# Mutating a nanobody against the DbpA/CsdA RNA-binding domain

The starting design is a 119-residue nanobody that sits against a helix and neighboring loops of its target, a bacterial DEAD box helicase DbpA/CsdA RNA-binding domain-containing protein. All structures and binding effects described here are computed, not measured.

Target sequence: MARLWMSVGEAHGVAPGDVVGCILGETGLPSGTVGVVDIRERHTFVDVAAESANAIITKLNRTTIRGQRLKVKFA

Starting design: QVKLEESGGGLVQAGRSLRLSCAASEHDKNTIKMGWFRQAPGKERESVAVIRWYNDRTSYADSVKGRFTISRDNAKKTLYLQMNSLKPEDTAVYYCAAHDYLVNRYSSWGQGTQVTVSS

The two are predicted to dock like this:
């Protein structure tokens, strides 16, 4: 698994289901792709299958969660 | 586990409208999408409309596109189905359901509300 950093957290109303739903919905990857979701106040760490990490970063940097623009990078 | 309760069903004439509501007991942090499903007598339950939680993107069964609209009010924890131009073939028990990512299935279901459309 690779750990990603996301520019959204609890202060933006983001819950784990939003993170997982965004990753799977934007990429079409299987549910086993996403591991631990650790939501902090203003950012989130999420574990993803290492082979999928670059694709996830690319797709999610072009989308929003709860109306918030995402920045996603390796943690 | 979120508890769901449907309301708004009834008997209506073809061509008229109904609005279904689905009240949730709480916001489930693990919900990735919610939907409306229906089951007519002698038929299997089918998906009618789905809304993705993170961005409100919606999808519809072909048979209801342009007539039905799924929406939500996050403050009221309520999911809606606006059903316009109703047809007799829309007659079914309608269910709301929530998809939980931990178990990767629709795991929370309401008890259903009957919609009957007369010609």
């Amino acid at each position: 698994m690779a750990r990603l950093w996301m520019s959204v957290g609890e202060a933006h109303g983001v819950a784990p289901g939003d993170v997982v739903g965004c990753i799977l919905g934007e990429t079409g990857l299987p549910s086993g792709t996403v591991g631990v979701v650790d939501i902090r106040e203003r950012h989130t760490f999420v574990d993803v299958a290492a082979e999928s990490a670059n694709a996830i970063i690319t797709k999610l940097n072009r989308t929003t969660i709860r109306g918030q623009r995402l920045k996603v990078k390796f943690a | 586990q979120v508890k769901l309760e449907e309301s708004g069903g009834g008997l209506v004439q073809a061509g008229r409208s109904l609005r279904l509501s689905c009240a949730a007991s709480e916001h489930d942090k693990n919900t990735i999408k919610m939907g409306w499903f229906r089951q007519a007598p002698g038929k299997e339950r089918e998906s009618v409309a789905v809304i993705r939680w993170y961005n409100d993107r919606t999808s519809y069964a072909d048979s209801v596109k342009g007539r039905f609209t799924i929406s939500r009010d996050n403050a009221k924890k309520t999911l809606y189905l606006q059903m316009n131009s109703l047809k007799p073939e829309d007659t079914a028990v309608y269910y709301c359901a929530a998809h939980d990512y931990l178990v990767n299935r629709y795991s929370s279901w309401g008890q259903g509300t009957q919609v009957t459309v007369s010609s």

Numbering is sequential along each chain and follows no antibody scheme. In the binder's first complementarity-determining loop, CDR1, Lys29 rests against target Ala15 and Pro16 and shares a backbone hydrogen bond with Gly17, while binder Ile32 covers target Gly17 and Gly21. From CDR3, Tyr101 lies on target Pro16, Gly17 and Val20.

In CDR2, Tyr54 nestles among target Asp18, Gly21, Cys22, Glu26 and Ile65, hydrogen bonding to Glu26 and, backbone to backbone, to Arg66. Binder Arg57 forms a salt bridge with target Glu26, and framework Arg72 sits near the like charge of target Arg66.

## H27Y/Y54F/Y101I

The first candidate, H27Y/Y54F/Y101I, ranks far worse than the starting design. Binder His27 has no steady contact to lose, but both tyrosines lie on the target helix, and the mutant cannot be placed reliably. No single mutation can be blamed.

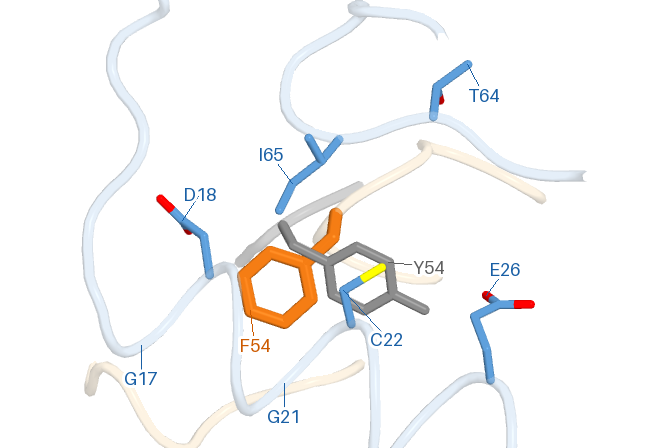
Y54F near target Asp18, Cys22, Glu26 and Ile65, with the old side chain gray, the new one orange and target residues blue. Here and below, any dashes link polar atoms that lie close in one sampled model; a bond that most other predictions lack is treated as absent in the text.

## Y101H

Y101H is predicted to be severely damaging. The fit against target Pro16, Gly17 and Val20 gives way to an uncertain pose. Histidine's smaller, more polar ring probably suits this nonpolar patch poorly.

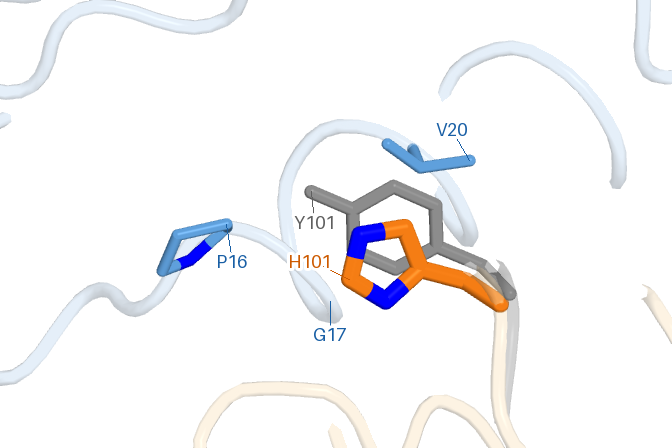
Y101H laid onto the earlier pose, beside target Pro16, Gly17 and Val20.

## R57K

R57K is predicted to be tolerated, ranking about level with the starting design, which is kept. Lysine preserves the charge but loses the salt bridge to target Glu26, suggesting that this bridge contributes little.

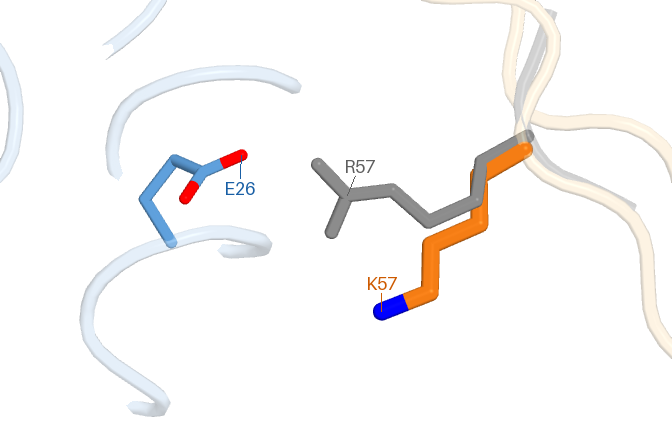
R57K beside target Glu26.

## Y101F

With Y101F, predicted binding is essentially unchanged, and tyrosine stays. Phenylalanine covers the same target residues, Pro16, Gly17 and Val20. Taken with the histidine result, this suggests that the six-membered ring matters and the hydroxyl is dispensable.

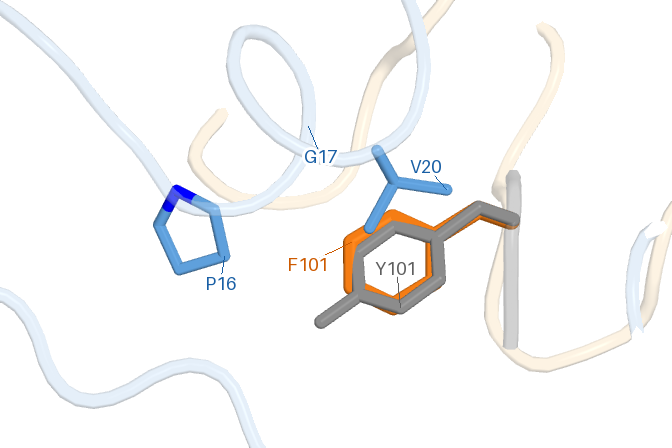
Y101F against target Pro16, Gly17 and Val20.

## Y54H

The calculation strongly disfavors Y54H, and no dependable pose emerges. Binder Tyr54 spans the target helix and loop residue Ile65 while hydrogen bonding to Glu26. Histidine may be too short and polar to do both jobs.

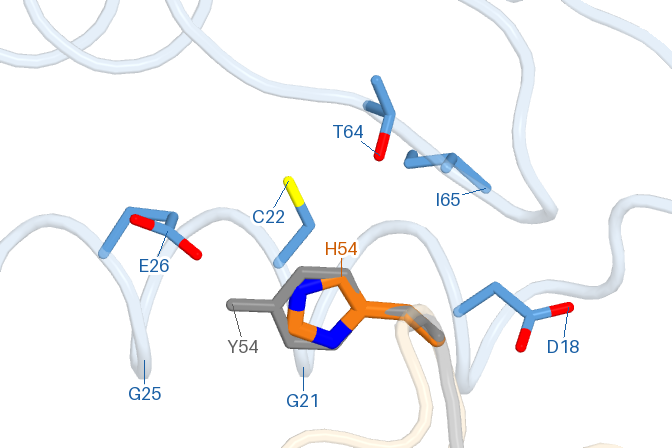
Y54H among target Asp18, Gly21, Cys22, Glu26 and Ile65.

## I32M

I32M ranks better and becomes the best design so far. Methionine keeps the contacts with target Gly17 and Gly21 and adds Val20. Glycines leave a helix surface open, and a long, flexible side chain can plausibly lie across it to reach nonpolar neighbors.

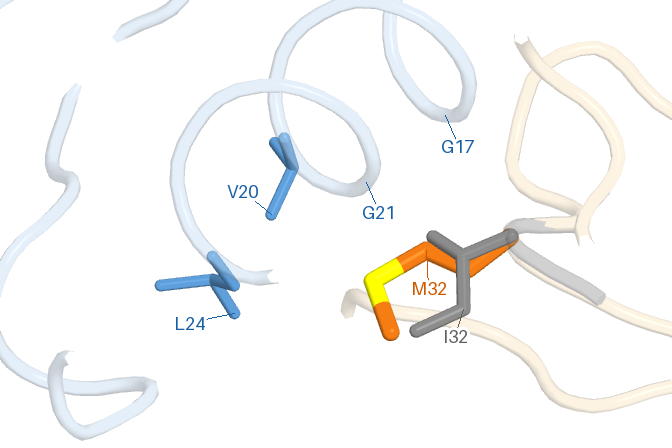
I32M beside target Gly17, Val20, Gly21 and Leu24.

## W53N

W53N is predicted to be advantageous and is carried forward with I32M. Both tryptophan and asparagine at this CDR2 position only graze target Asp18 and Arg66, so the contacts do not explain the gain. A smaller, polar residue may sit more comfortably beside these charges.

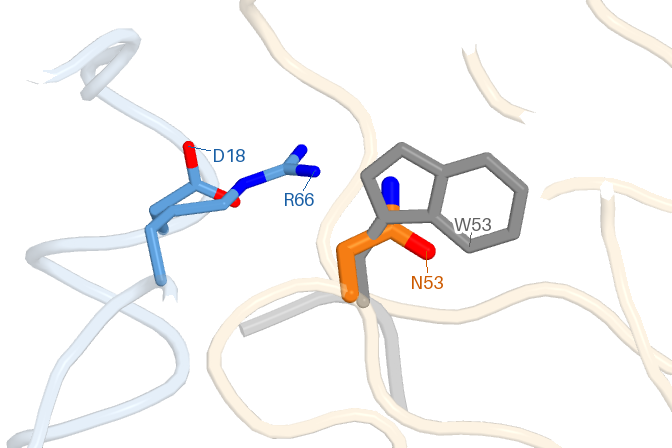
W53N near target Asp18 and Arg66.

## K29L/T31H/Y101V

Predicted binding is far weaker for K29L/T31H/Y101V than for the best design so far. The pose shifts. Where binder Thr31 only brushes target Gly17 and Asp18, His31 lies against Ala15 and Asp18 and hydrogen bonds to Asp18 and Arg66. Binder Asn30 and Asn53 also gain hydrogen bonds.

However, binder Leu29 holds no lasting contact, Val101 reaches only target Val20, and binder Met32 loses its packing on the helix. The new hydrogen bonds apparently cannot make up for these losses.

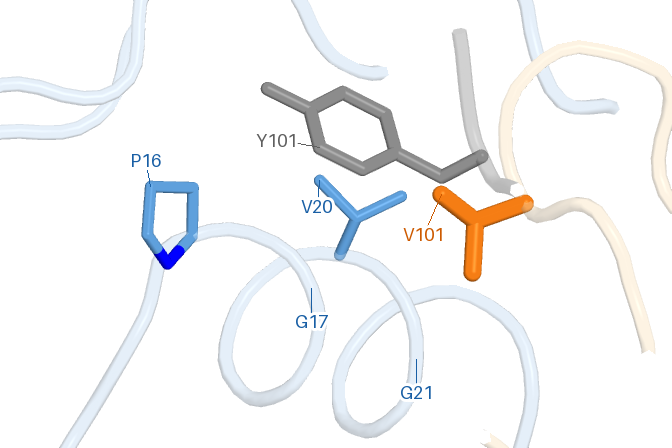
Y101V with target Pro16, Gly17, Val20 and Gly21.

## N55D

N55D ranks about the same as the best design so far and is not adopted. The CDR2 asparagine scarcely meets target Glu26, whereas aspartate puts a like charge near it, and binder Tyr54 loses its packing against that glutamate. These changes appear to carry little net cost.

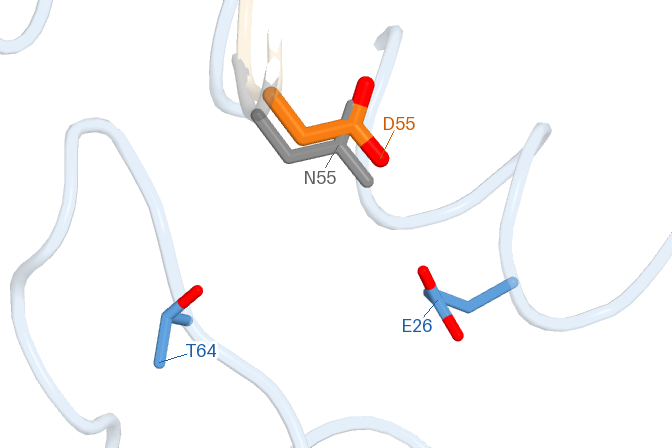
N55D near target Glu26 and Thr64.

## K29I

K29I is strongly disfavored by the calculation. Lysine lies along target Ala15 and Pro16, with its backbone bonded to Gly17, but the mutant has no reliable placement. Isoleucine branches next to the backbone and may disturb that close approach.

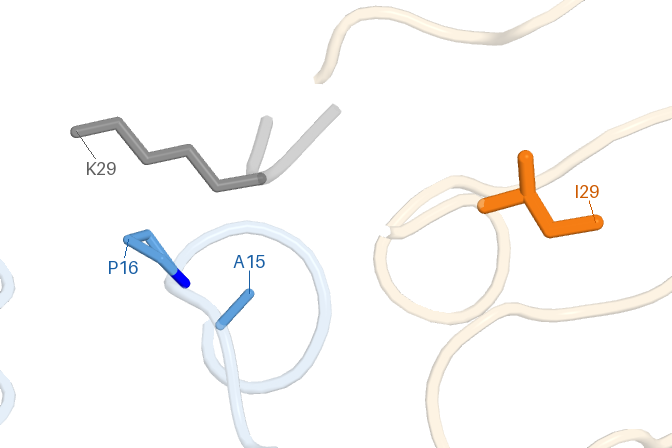
K29I laid onto the earlier pose, beside target Ala15 and Pro16.

## M32F

M32F ranks far worse, and its pose is uncertain. In the best design so far, binder Met32 reaches target Leu24 as well as Gly17, Val20 and Gly21. A rigid ring is probably too bulky for a space that accepts methionine or isoleucine.

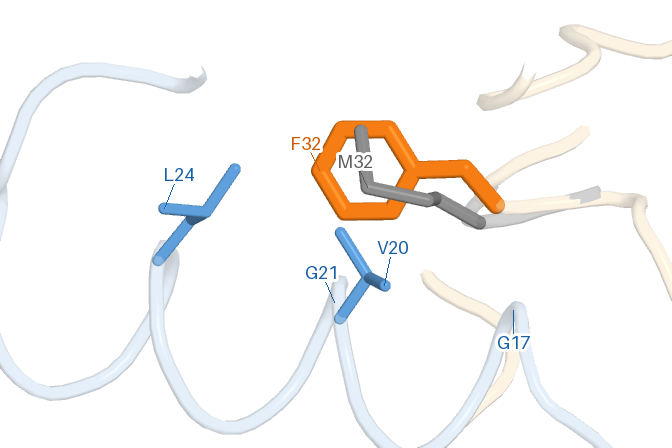
M32F against target Gly17, Val20, Gly21 and Leu24.

## N53H

N53H is predicted to be tolerated without benefit, so asparagine remains. Histidine likewise only skims target Asp18 and Arg66, consistent with a peripheral position that prefers something smaller or more polar than tryptophan.

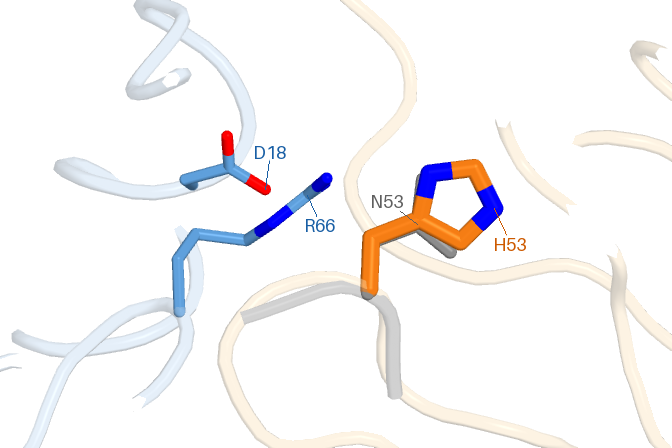
N53H near target Asp18 and Arg66.

## N55Q

For N55Q, predicted binding is much weaker. The mutant finds no convincing pose, which the asparagine's marginal contact with target Glu26 does not explain. Since aspartate is tolerated, glutamine's extra length may be the difficulty.

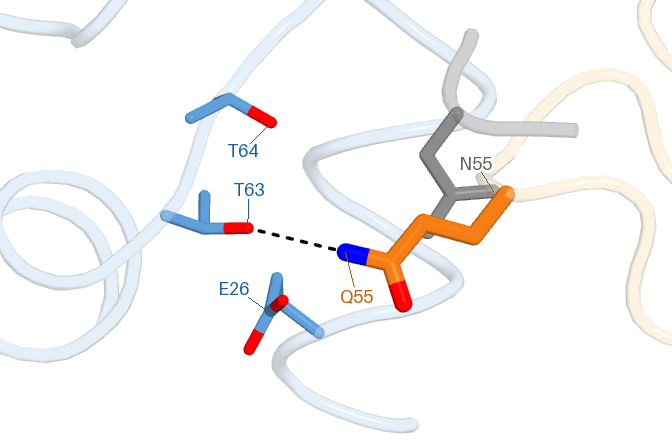
N55Q near target Glu26, Thr63 and Thr64.

## K29F/Y54F/Y101G

The candidate K29F/Y54F/Y101G is predicted to be highly damaging and cannot be positioned with confidence. It replaces the lysine on target Ala15 and Pro16, removes the hydroxyl available to Glu26 and deletes the ring over Val20. Y54F again comes with other mutations, so its own effect is unknown.

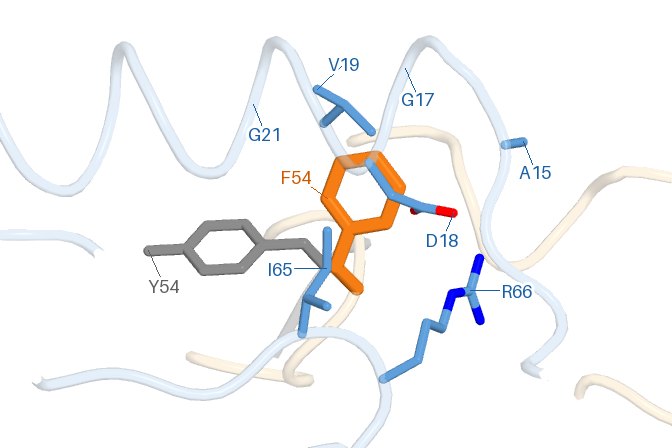
Y54F laid onto the earlier pose, near target Asp18, Gly21, Ile65 and Arg66.

## D28T/M32I/R52L

D28T/M32I/R52L leaves the ranking about where it was and is not kept. Binder position 28 has no stable contact either way, and Leu52 loses the arginine's faint contact with target Gly25. Binder Ile32 retains target Val20 and Gly21 but gives up Gly17 and Leu24. The other mutations may offset the reversal of I32M, but their effects are not separated.

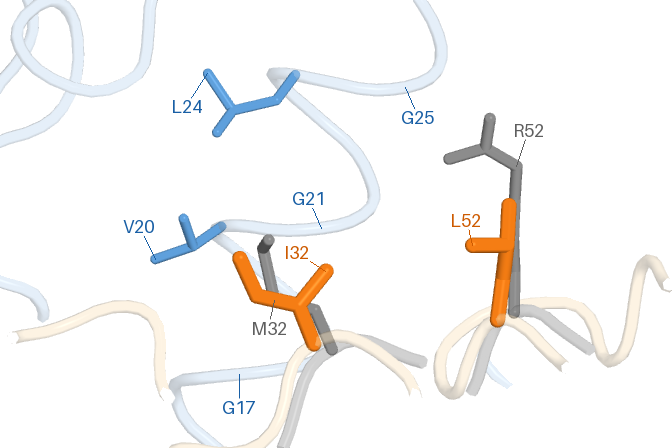
M32I and R52L with target Gly17, Val20, Gly21, Leu24 and Gly25.

## N30H/N55D/H99F

N30H/N55D/H99F is favored by the calculation, and all three mutations join the best design so far. In CDR1, His30 only grazes target Pro16 and Gly17, as asparagine does. Binder Asp55 again lies near target Glu26, and CDR3 position 99 has no steady contact before or after. The contacts do not account for the gain. N55D alone is neutral, which points toward the other two mutations or the combination.

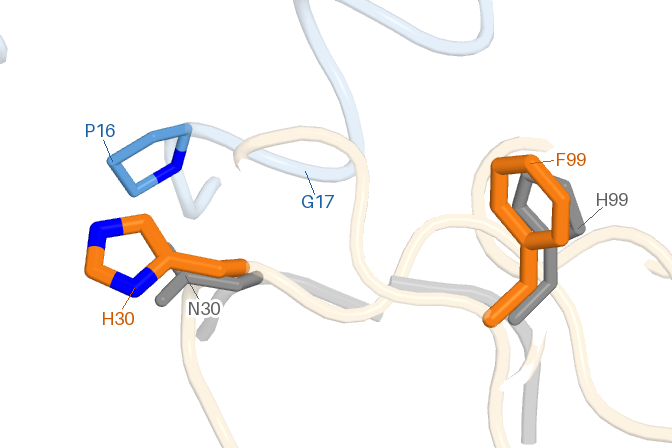
N30H and H99F with target Pro16 and Gly17.

## K29R/Y54N/Y101D

K29R/Y54N/Y101D ranks far worse than the updated design and yields no trustworthy pose. It alters the residue on target Pro16 and removes both tyrosine rings from the helix. Asparagine is probably too short to replace binder Tyr54, and aspartate poorly matched to target Pro16 and Val20, though neither effect is isolated.

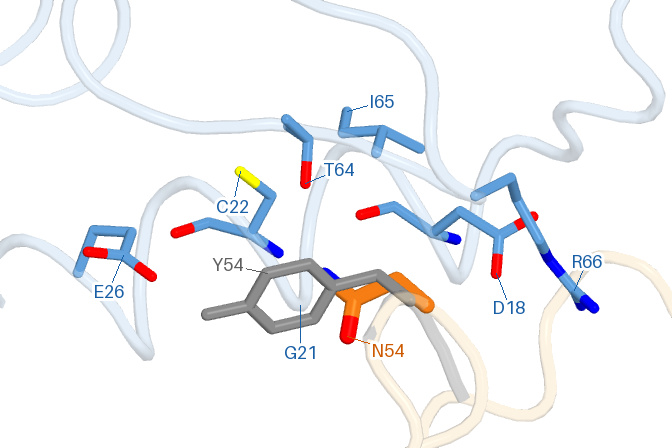
Y54N laid onto the earlier pose, among target Asp18, Cys22, Glu26, Ile65 and Arg66.

## K29W

K29W makes predicted binding far weaker. Tryptophan keeps neither the packing against target Pro16 nor the backbone hydrogen bond to Gly17. Even a bond between backbones can evidently depend on a side chain that lets the loop settle into place.

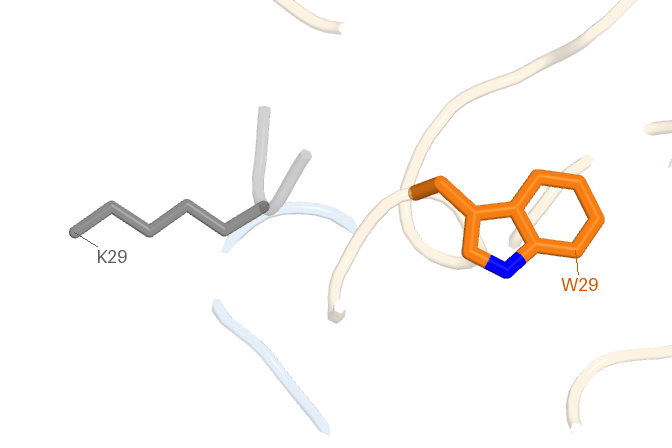
K29W with the old binder laid onto the new pose and no target residue close enough to draw.

## The final design and what the target wants

The best design overall carries N30H/I32M/W53N/N55D/H99F. It ranks far better than the starting design, and its interface is predicted with confidence.

Final design: QVKLEESGGGLVQAGRSLRLSCAASEHDKHTMKMGWFRQAPGKERESVAVIRNYDDRTSYADSVKGRFTISRDNAKKTLYLQMNSLKPEDTAVYYCAAFDYLVNRYSSWGQGTQVTVSS

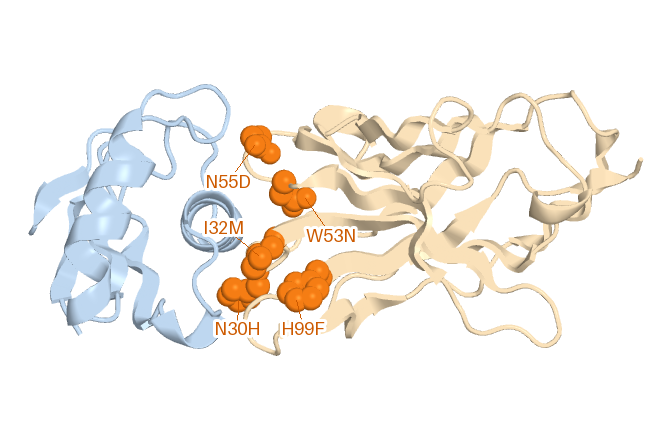
The final complex, with the target pale blue, the binder pale orange and side chains that differ from the start as orange spheres.

The predictions favor close coverage of the target's glycine-bearing helix by binder positions 29, 32, 54 and 101. At 29 they favor lysine, lying on target Pro16 with its backbone bonded to Gly17. At 32 they favor flexible, nonpolar methionine across target Gly17, Val20, Gly21 and Leu24. Position 54 suits tyrosine, which bridges helix and loop and hydrogen bonds to target Glu26 and the Arg66 backbone. Position 101 suits tyrosine or phenylalanine over target Pro16, Gly17 and Val20.

At the binder's rim, the predictions favor asparagine or histidine over tryptophan at 53 and accept asparagine or aspartate at 55. Charge pairing seems secondary, since the salt bridge is dispensable and like charges persist near target Glu26 and Arg66. The calculations argue against isoleucine or tryptophan at 29, phenylalanine at 32, histidine at 54 or 101, glutamine at 55, and trading helix packing for extra hydrogen bonds.